# Mutating an antibody Fv against proteasome assembly chaperone 3

The starting design was an antibody Fv modelled across the helices and neighbouring loops of proteasome assembly chaperone 3 from the Asgard group. All structures and binding outcomes here came from computation, and none was measured.

Target: MEEPTLNTSLEVDGQKYHITAVFLENAVSIFIYDETPRLGTLAISVPGTDIMQASTLYVTGSSDAHFVRMLGERFATRIRKLVLLSISLKEISNELVMKIMQKTEQLLFEEKNEK

Starting design: VH: QVQLQESGAELVRPGASVKLSCKASGYKFTAYAMNWVKQRPGQGLEWIGNIYPDDGKTNYNQKFKDKATLTVDKSSNTAYIQLSSPTSEDSAVYYCTRDSFALDYWGQGTTLTVSA VL: DIQLTQSPALMSASPGEKVTMTCSASSSVNYLYWYQQKPRSSPKPWIYLFRYLASGVPARFSGSGSGTSYSLTISSMEAEDAATYYCQQQYLNILTFGGGTKLELK

Folding the sequences together gives this model.
């Protein structure tokens, strides 16, 4: 049995950030946080199809909810499964967003245990 | 280092089917959709379609659905576009480009010239 | 399919001028991107997901907008910014480009 959990980290401007993905049969949970593991802005998204766009079943209200929704829907569509995405970051800079998107994509799709 | 290497320029007669290639390196080929984009001289970009190399699923711009056929060869990390019954309207540069969150890496483009 | 209309098709700016170009969608889009293309070169990703600058893009660039109306802004024109800029959308796994805005140095 493969381990259902993958972890990675990245560093931006001396700050360390963590990404944890938990792969289930019918869903993927993704947790993105700075040095302290915590639940952040949360979106639960279902995949888009050829005839129906991706949608978000639930999102917490906060200043970054739109971003978490967009990212969650994009990943759900690419994975073809429900995605639970939690992002807990103190500051969101352009550089950080771009690196997190790339690193999460690599974790989800380039690791040999892809789900 | 991600690289997309396209095949060389082609000169074809009208009606002679042509197949262009795009060899990918520096990343996991099956993890990302490959897209094809047309650009006629002095004109804008036109999305032709894409293909997911893992399962071969394709999506086409309706304008190109009867013109273009997208395929992949996973063993050689190569994507292909085949153009049926080319006319002078098909004379253009054809780019392959990888879909990450955007079309982030582009091939150098293949110039196709359909004579006459 | 969603159509993207870019305005203006052609514009000029002097060094230091503020530049704004627009991209209008026929209906709401899932994702919107901007690309820069210079002559004889492949396009380059410039702005991701409405507003996030691609790596190496100068901070003078910004993206904004919502719904069906989006803009690319250069706060202070530089000679190297002369290029054609394309917006691109995705909806239901279908991608569409705008017609482009050619920005020339005045």
């Amino acid at each position: 049995m493969e381990e259902p959990t993958l972890n990675t980290s990245l560093e931006v401007d001396g700050q360390k950030y963590h990404i944890t993905a938990v792969f289930l049969e019918n869903a993927v949970s993704i947790f993105i946080y700075d040095e302290t593991p915590r639940l952040g802005t949360l979106a639960i998204s279902v995949p888009g199809t050829d005839i129906m766009q991706a949608s978000t079943l639930y999102v917490t209200g906060s200043s970054d909810a739109h971003f978490v929704r967009m990212l969650g829907e994009r990943f759900a569509t690419r994975i073809r499964k429900l995605v639970l995405l939690s992002i807990s970051l103190k500051e969101i800079s352009n550089e950080l967003v771009m690196k997190i998107m790339q690193k999460t994509e690599q974790l989800l799709f380039e690791e040999k245990n892809e789900k | 280092q991600v690289q997309l290497q396209e095949s060389g320029a082609e000169l074809v007669r009208p009606g002679a089917s042509v197949k262009l290639s795009c060899k990918a390196s520096g990343y996991k080929f099956t993890a990302y959709a490959m897209n094809w984009v047309k650009q006629r001289p002095g004109q804008g970009l036109e999305w032709i379609g894409n293909i997911y190399p893992d399962d071969g699923k394709t999506n086409y711009n309706q304008k190109f659905k009867d013109k273009a056929t997208l395929t992949v060869d996973k063993s050689s990390n190569t994507a292909y576009i085949q153009l049926s019954s080319p006319t002078s309207e098909d004379s253009a540069v054809y780019y392959c480009t990888r879909d990450s969150f955007a079309l982030d890496y582009w091939g150098q483009g293949t110039t196709l010239t359909v004579s006459a | 399919d969603i159509q993207l209309t870019q305005s203006p098709a052609l514009m000029s700016a002097s060094p230091g001028e503020k530049v704004t170009m627009t991209c209008s969608a026929s209906s709401s889009v899932n994702y919107l991107y901007w690309y820069q293309q210079k002559p004889r070169s492949s396009p380059k990703p410039w702005i991701y997901l409405f507003r996030y600058l691609a790596s190496g893009v100068p901070a003078r660039f910004s993206g904004s907008g919502s719904g069906t109306s989006y803009s690319l802004t250069i706060s202070s024109m530089e000679a190297e910014d002369a290029a054609t800029y394309y917006c691109q959308q995705q909806y239901l796994n279908i991608l569409t480009f705008g017609g482009g805005t050619k920005l020339e140095l005045k």

Numbering runs sequentially along each chain, without an antibody scheme. Binder residues are marked VH or VL.

Target R74 lay at the centre of the site. It formed a salt bridge with VH D99 and hydrogen bonds with VL Q90 and the backbone of VH S100. Beside it, VH F101 rested among target L71, F75, M101 and E105, while VL CDR-L2 and the adjacent framework covered a nonpolar patch of target F67, M70, V97, M98 and M101. On one flank, VH CDR-H1 met target F109 and E110. On another, VL CDR-L3 lay against target I51, M52 and Q53.

## Round 1: VL L92K

VL L92K ranked far worse than the starting design. The leucine, in CDR-L3, had rested against target I51, M52 and Q53, and with lysine the Fv could not be placed reliably. The starting interface may have depended on that nonpolar contact, though there was no dependable structure to confirm it.

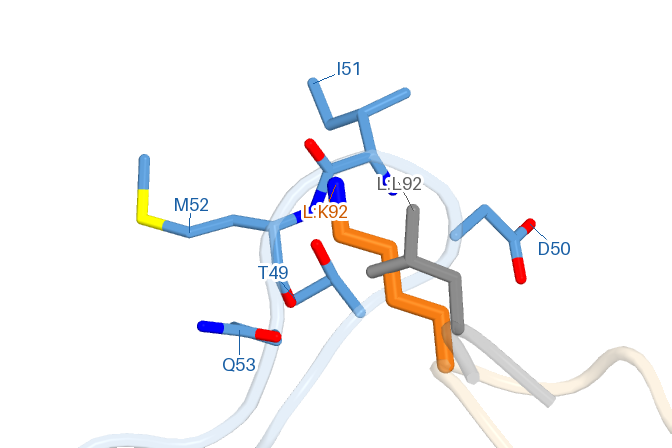
VL L92K laid onto the earlier pose, with the old side chain gray, the new one orange and target T49 to Q53 blue. Only one of the repeated predictions is pictured each time, with dashes for its possible hydrogen bonds; the text goes by what most predictions agree on, which may be fewer bonds.

## Round 2: VH D55S, VL N30E and VL Y31S

Together, VH D55S, VL N30E and VL Y31S ranked far worse. VH D55 had formed a salt bridge with target R80, VL N30 had hydrogen-bonded to target Q53, and VL Y31 had leaned on target R74 and bonded to its backbone. No trustworthy binding arrangement emerged. Disturbing several polar contacts at once was a plausible cause, but no single mutation could be blamed.

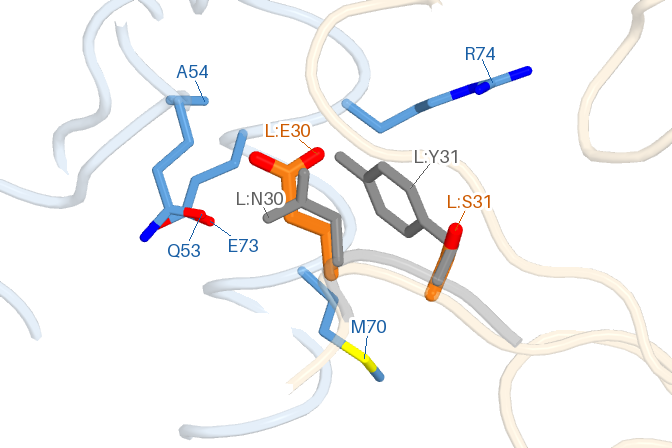
VL N30E and Y31S laid onto the earlier pose, with target Q53, M70, E73 and R74.

## Round 3: VL L92Q

With VL L92Q, the Fv ranked far worse than the start. Its position on the target again became uncertain. Glutamine is polar but neutral, so charge alone could not explain both losses here. At this stage, leucine's contact with target I51 and M52 appeared hard to spare.

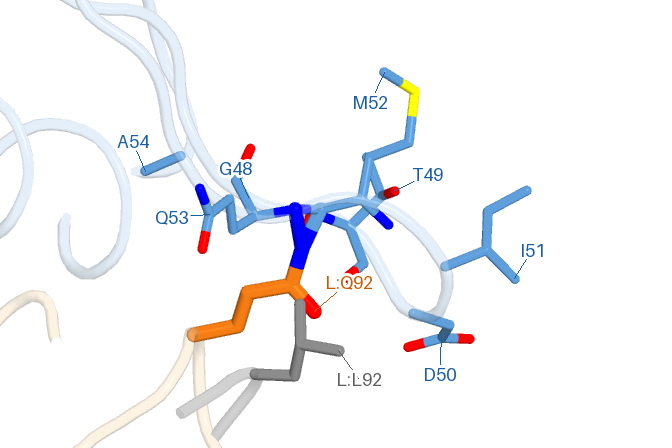
VL L92Q beside target G48 to A54.

## Round 4: VH F101M and VL L53W

The pair VH F101M and VL L53W ranked better and became the working design. In CDR-H3, methionine kept the phenylalanine's contacts with target R74, F75, M101 and E105, giving up target L71. In CDR-L2, tryptophan retained the backbone hydrogen bond to target N94 and also lay against that residue. VL Y33 gained a hydrogen bond to target R74. A flexible methionine may have fitted the helices more easily, or the tryptophan's added surface may have helped.

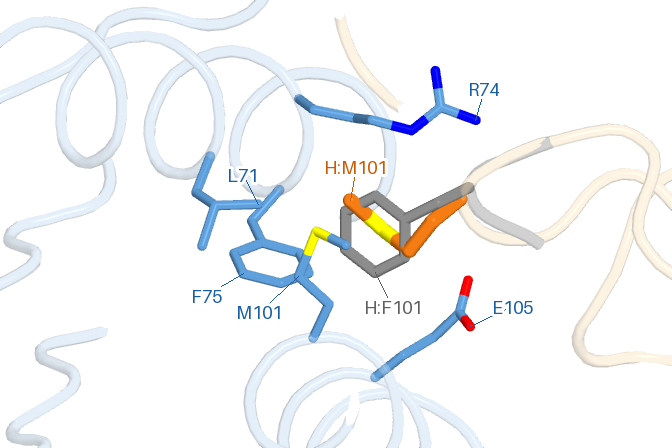
VH F101M among target L71, R74, F75, M101 and E105.

## Round 5: VL Y33H, Y91H and N93I

VL Y33H, Y91H and N93I ranked far worse than the working design. The original residues had hydrogen-bonded to target R74, Q53 and D50, respectively, and the variant had no reliable placement. Histidine has less reach than tyrosine and an isoleucine side chain cannot hydrogen-bond, so all of those links may have suffered.

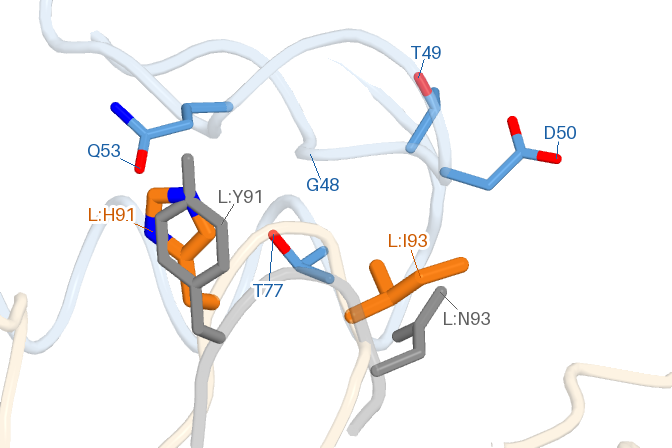
VL N93I and Y91H near target T49, D50, Q53 and T77.

## Round 6: VH K28I and VL R51V

Combining VH K28I with VL R51V gave a design that ranked far worse. Isoleucine touched target E110 as lysine had, and valine, like arginine, only grazed target N94. VL Y33 lost its bond to target R74, while VH M101 reached target L71. These small shifts hardly explained the drop. Removing two positive charges against an acidic target may have contributed.

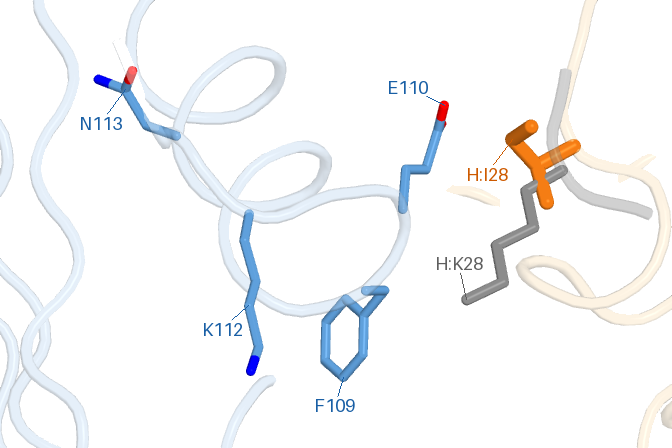
VH K28I near target F109, E110, K112 and N113.

## Round 7: VL L92Y

VL L92Y ranked worse. Tyrosine covered target D50 through Q53, as leucine had, and extended to target T49, while VL Y33 lost its bond to target R74. The wider contact brought no benefit, perhaps because the bulky ring fitted this loop less comfortably.

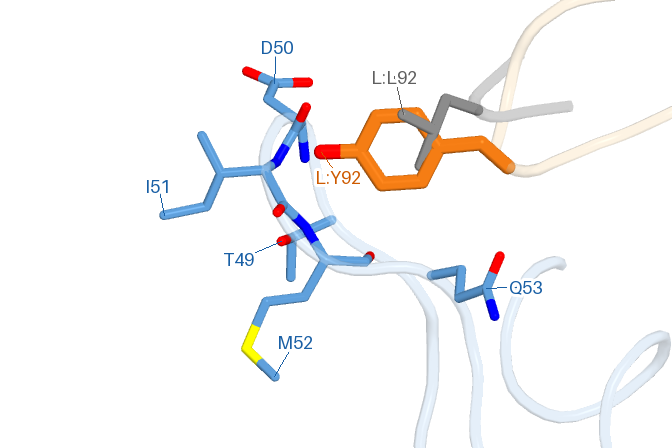
VL L92Y beside target T49 to Q53.

## Round 8: VL N30Q

VL N30Q left the ranking about the same. In the working design, this CDR-L1 asparagine only brushed target Q53. The longer glutamine made fuller contact, which seemed to count for little, and it was not kept.

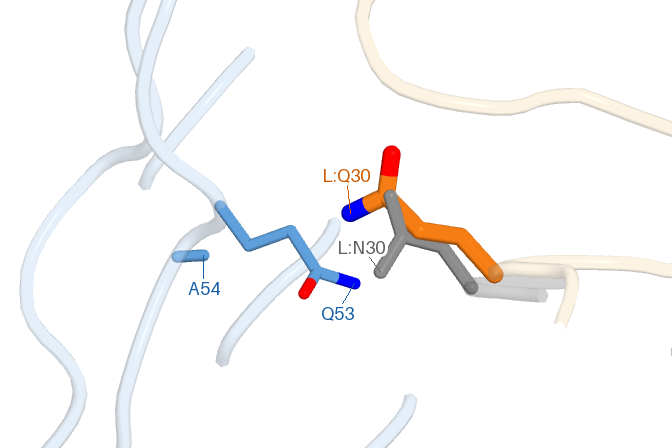
VL N30Q beside target Q53 and A54.

## Round 9: VL L49P

VL L49P ranked better and was carried forward. Leucine had touched target M70 and M101, whereas proline touched only target M70. VL Y52 gained contact with target N94, and both VL Y31 and VL Y33 lost interactions with target R74. The contacts alone did not account for the gain. Proline restricts the backbone and may have held CDR-L2 in a suitable shape.

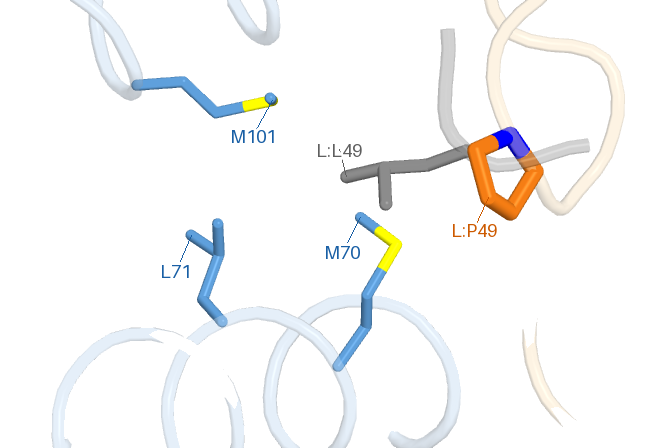
VL L49P near target M70, L71 and M101.

## Round 10: VL Y48N

The mutation VL Y48N ranked far worse. This framework tyrosine had lain against target M98 and M101, but asparagine made no lasting contact. The backbone bond from VL W53 to target N94 also went, as did the contact of VH Y32 with target E105, although VL Y52 reached target I92. Methionines pair well with aromatic rings, and a short polar amide probably left them uncovered.

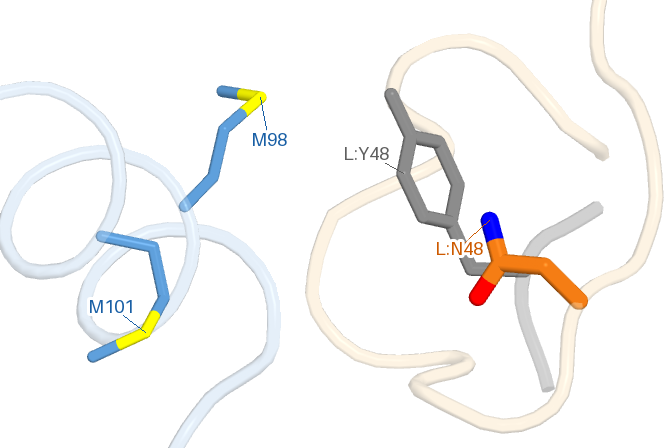
VL Y48N with target M98 and M101.

## Round 11: VH K28R, VL W53L and VL Q90E

VH K28R, VL W53L and VL Q90E together ranked better, and all three entered the working design. Lysine had simply rested on target E110. Arginine hydrogen-bonded to the backbone of target F109, while its own backbone bonded to target E110. The restored VL L53 kept the backbone bond to target N94, and VL E90 only grazed target Q53. VH M101 gained contact with target F75 and lost it with target E105. The new hydrogen bonds offered a plausible explanation, but this round did not isolate them.

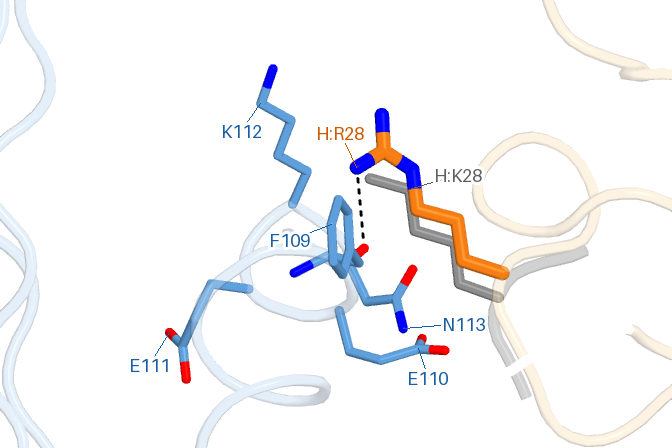
VH K28R beside target F109 to N113.

## Round 12: VH Y32W and S100G

With VH Y32W and S100G, the ranking was essentially unchanged, and neither was kept. Tryptophan preserved the tyrosine's contacts and added target F109. Glycine kept the backbone bond to target R74 but lost serine's bond to target E105, which the backbone of VH M101 picked up. VH Y52 reached target R80, while polar links to target R78 and D50 disappeared. Gains and losses may have cancelled.

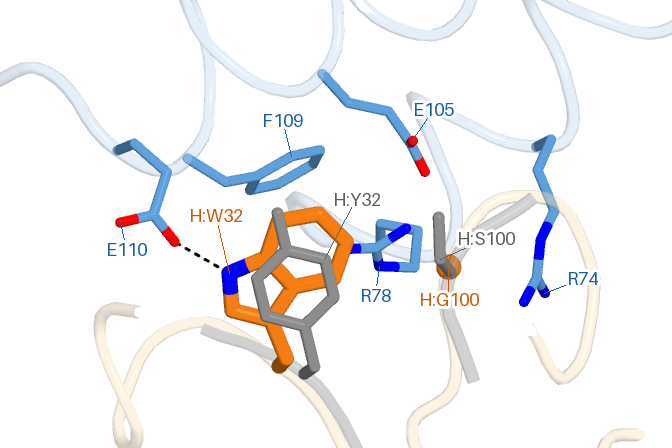
VH Y32W and S100G with target R74, R78, E105, F109 and E110.

## Round 13: VL L92K

On this working design, VL L92K ranked about the same. Lysine lay along target D50, I51 and M52, kept the backbone bond to target Q53 and added a bond to the backbone of target I51. VL N93 traded its bond to target D50 for contact with target T49. The same mutation had been very costly in round 1, suggesting that the intervening changes had made the interface more tolerant. Leucine stayed.

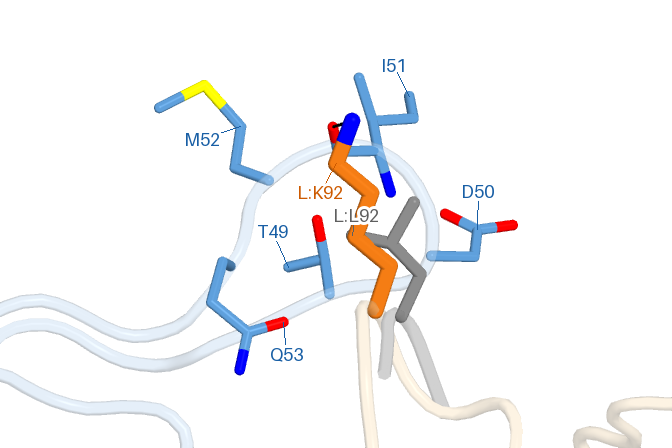
VL L92K alongside target T49 to Q53.

## Round 14: VH M101K, VL Y91N and VL L92Y

The combination of VH M101K, VL Y91N and VL L92Y ranked far worse. The methionine had sat against target R74, F75 and M101, and both VL residues had met the loop around target Q53. The variant found no convincing position. A lysine between nonpolar residues and an arginine was probably unfavorable, but VL L92Y had already done harm alone, and losing the VL Y91 ring may also have mattered.

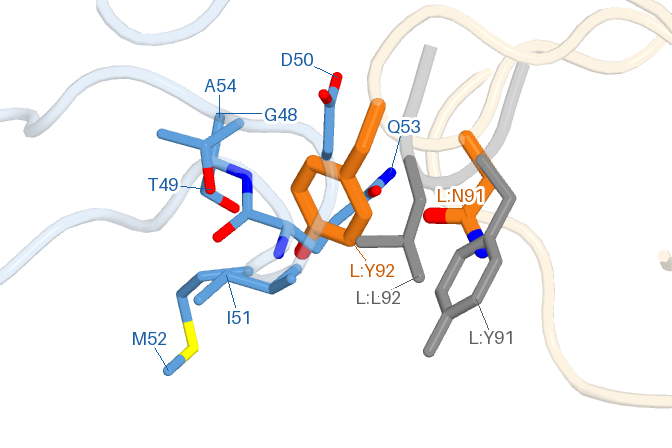
VL L92Y and Y91N laid onto the earlier pose, with target G48 to A54.

## Round 15: VL Y52L

VL Y52L ranked about level with the working design and was not adopted. Leucine met target F67 and V97 just as tyrosine had, suggesting that nonpolar surface was enough here, with or without a ring.

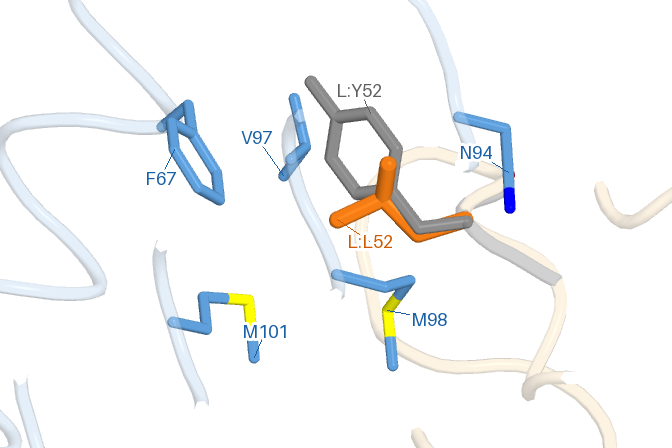
VL Y52L near target F67, N94 and V97.

## Round 16: VL Y48L and L53M

Paired, VL Y48L and L53M ranked worse. VL L48 still touched target M98 but no longer reached target M101. VL M53 kept the backbone bond to target N94, while VH R28 exchanged its backbone bond to target E110 for simple contact. Reduced cover of the target methionines would fit round 10, although the two mutations were not separated.

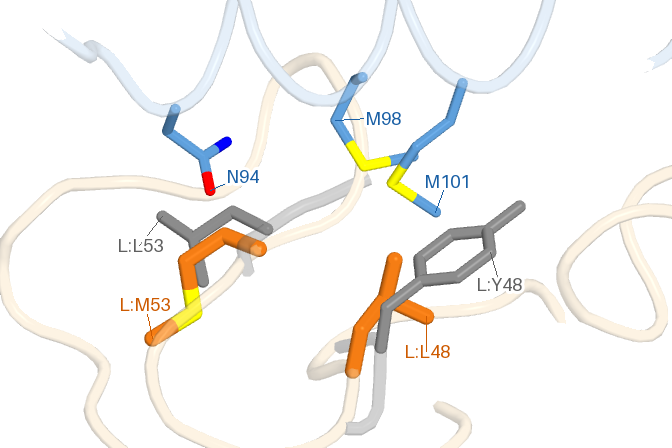
VL Y48L and L53M with target N94, M98 and M101.

## Round 17: VH R28K and D54M

VH R28K with D54M made little difference to the ranking, and neither was retained. Lysine touched target E110 without the arginine's hydrogen bonds. VH D54 had only skimmed target R80, and methionine found no consistent partner. VH M101 regained target L71. The result cautioned against crediting arginine alone for round 11.

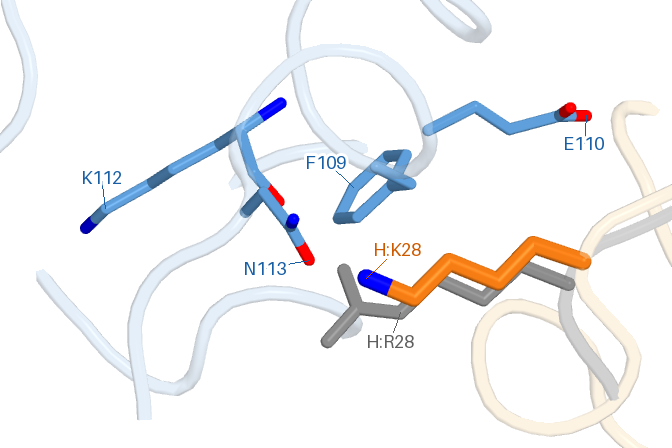
VH R28K near target F109, E110, K112 and N113.

## Round 18: VL N93Y

VL N93Y ranked about the same and was left out. Tyrosine replaced the hydrogen bond to target D50 with one to the backbone of target G48, and it settled against target T49, D50 and T77. A salt bridge formed between VL E90 and target R74, while the one between VH K57 and target D50 broke, apparently an even exchange.

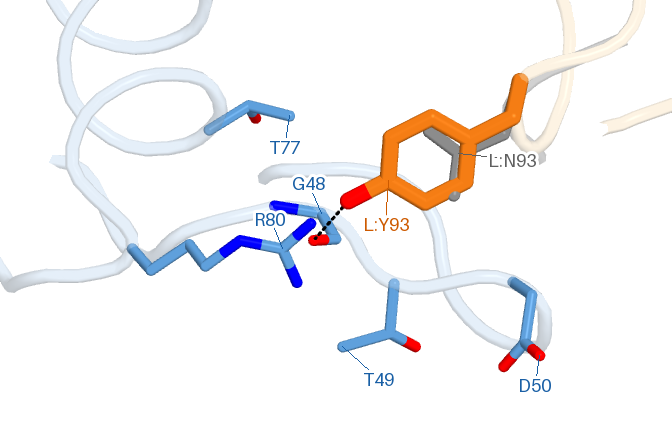
VL N93Y among target G48, T49, D50, T77 and R80.

## The final design

The best design came from round 11 and ranked far better than the start, with a confidently predicted interface. It carried VH K28R, VH F101M, VL L49P and VL Q90E, with VL position 53 back at leucine.

Final sequence: VH: QVQLQESGAELVRPGASVKLSCKASGYRFTAYAMNWVKQRPGQGLEWIGNIYPDDGKTNYNQKFKDKATLTVDKSSNTAYIQLSSPTSEDSAVYYCTRDSMALDYWGQGTTLTVSA VL: DIQLTQSPALMSASPGEKVTMTCSASSSVNYLYWYQQKPRSSPKPWIYPFRYLASGVPARFSGSGSGTSYSLTISSMEAEDAATYYCQQEYLNILTFGGGTKLELK

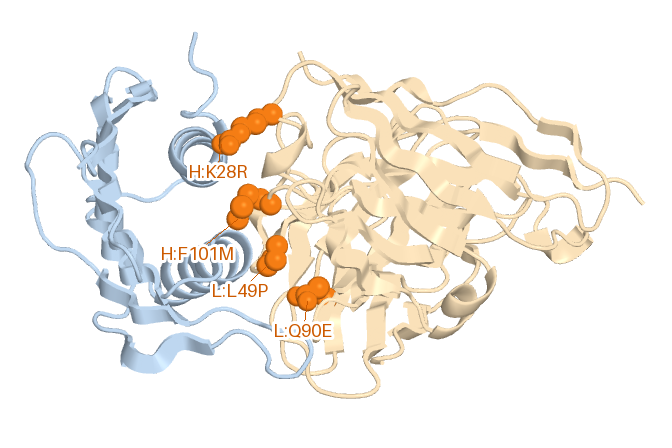
The final complex, with the target pale blue, the binder pale orange and side chains that differ from the start as orange spheres.

## What this target wants from a binder

The predictions favored nonpolar cover for the methionine-rich helices: an aromatic VL Y48 over target M98 and M101, a compact VL P49 against target M70, and tyrosine or leucine at VL 52 against target F67 and V97. The best design also placed a flexible, uncharged VH M101 beside target F75, though only the proline was shown to help on its own.

Around this core, the favored designs held target R74 with an acidic VH D99 and the backbone of VH residue 100, and placed an aromatic VH residue 32 by target R78 and E110. They kept arginine or lysine at VH 28 near target E110. Leucine was the most dependable choice at VL 92, with lysine tolerated only in the improved background.

The predictions argued against a short polar residue at VL 48 and a bulky ring at VL 92. Less certainly, because the mutations came in groups, they disfavored lysine at VH 101, removing the positive charges at VH 28 and VL 51, and replacing several hydrogen-bonding residues at once. Extra contact with the target's T49 to Q53 loop did not by itself improve predicted binding.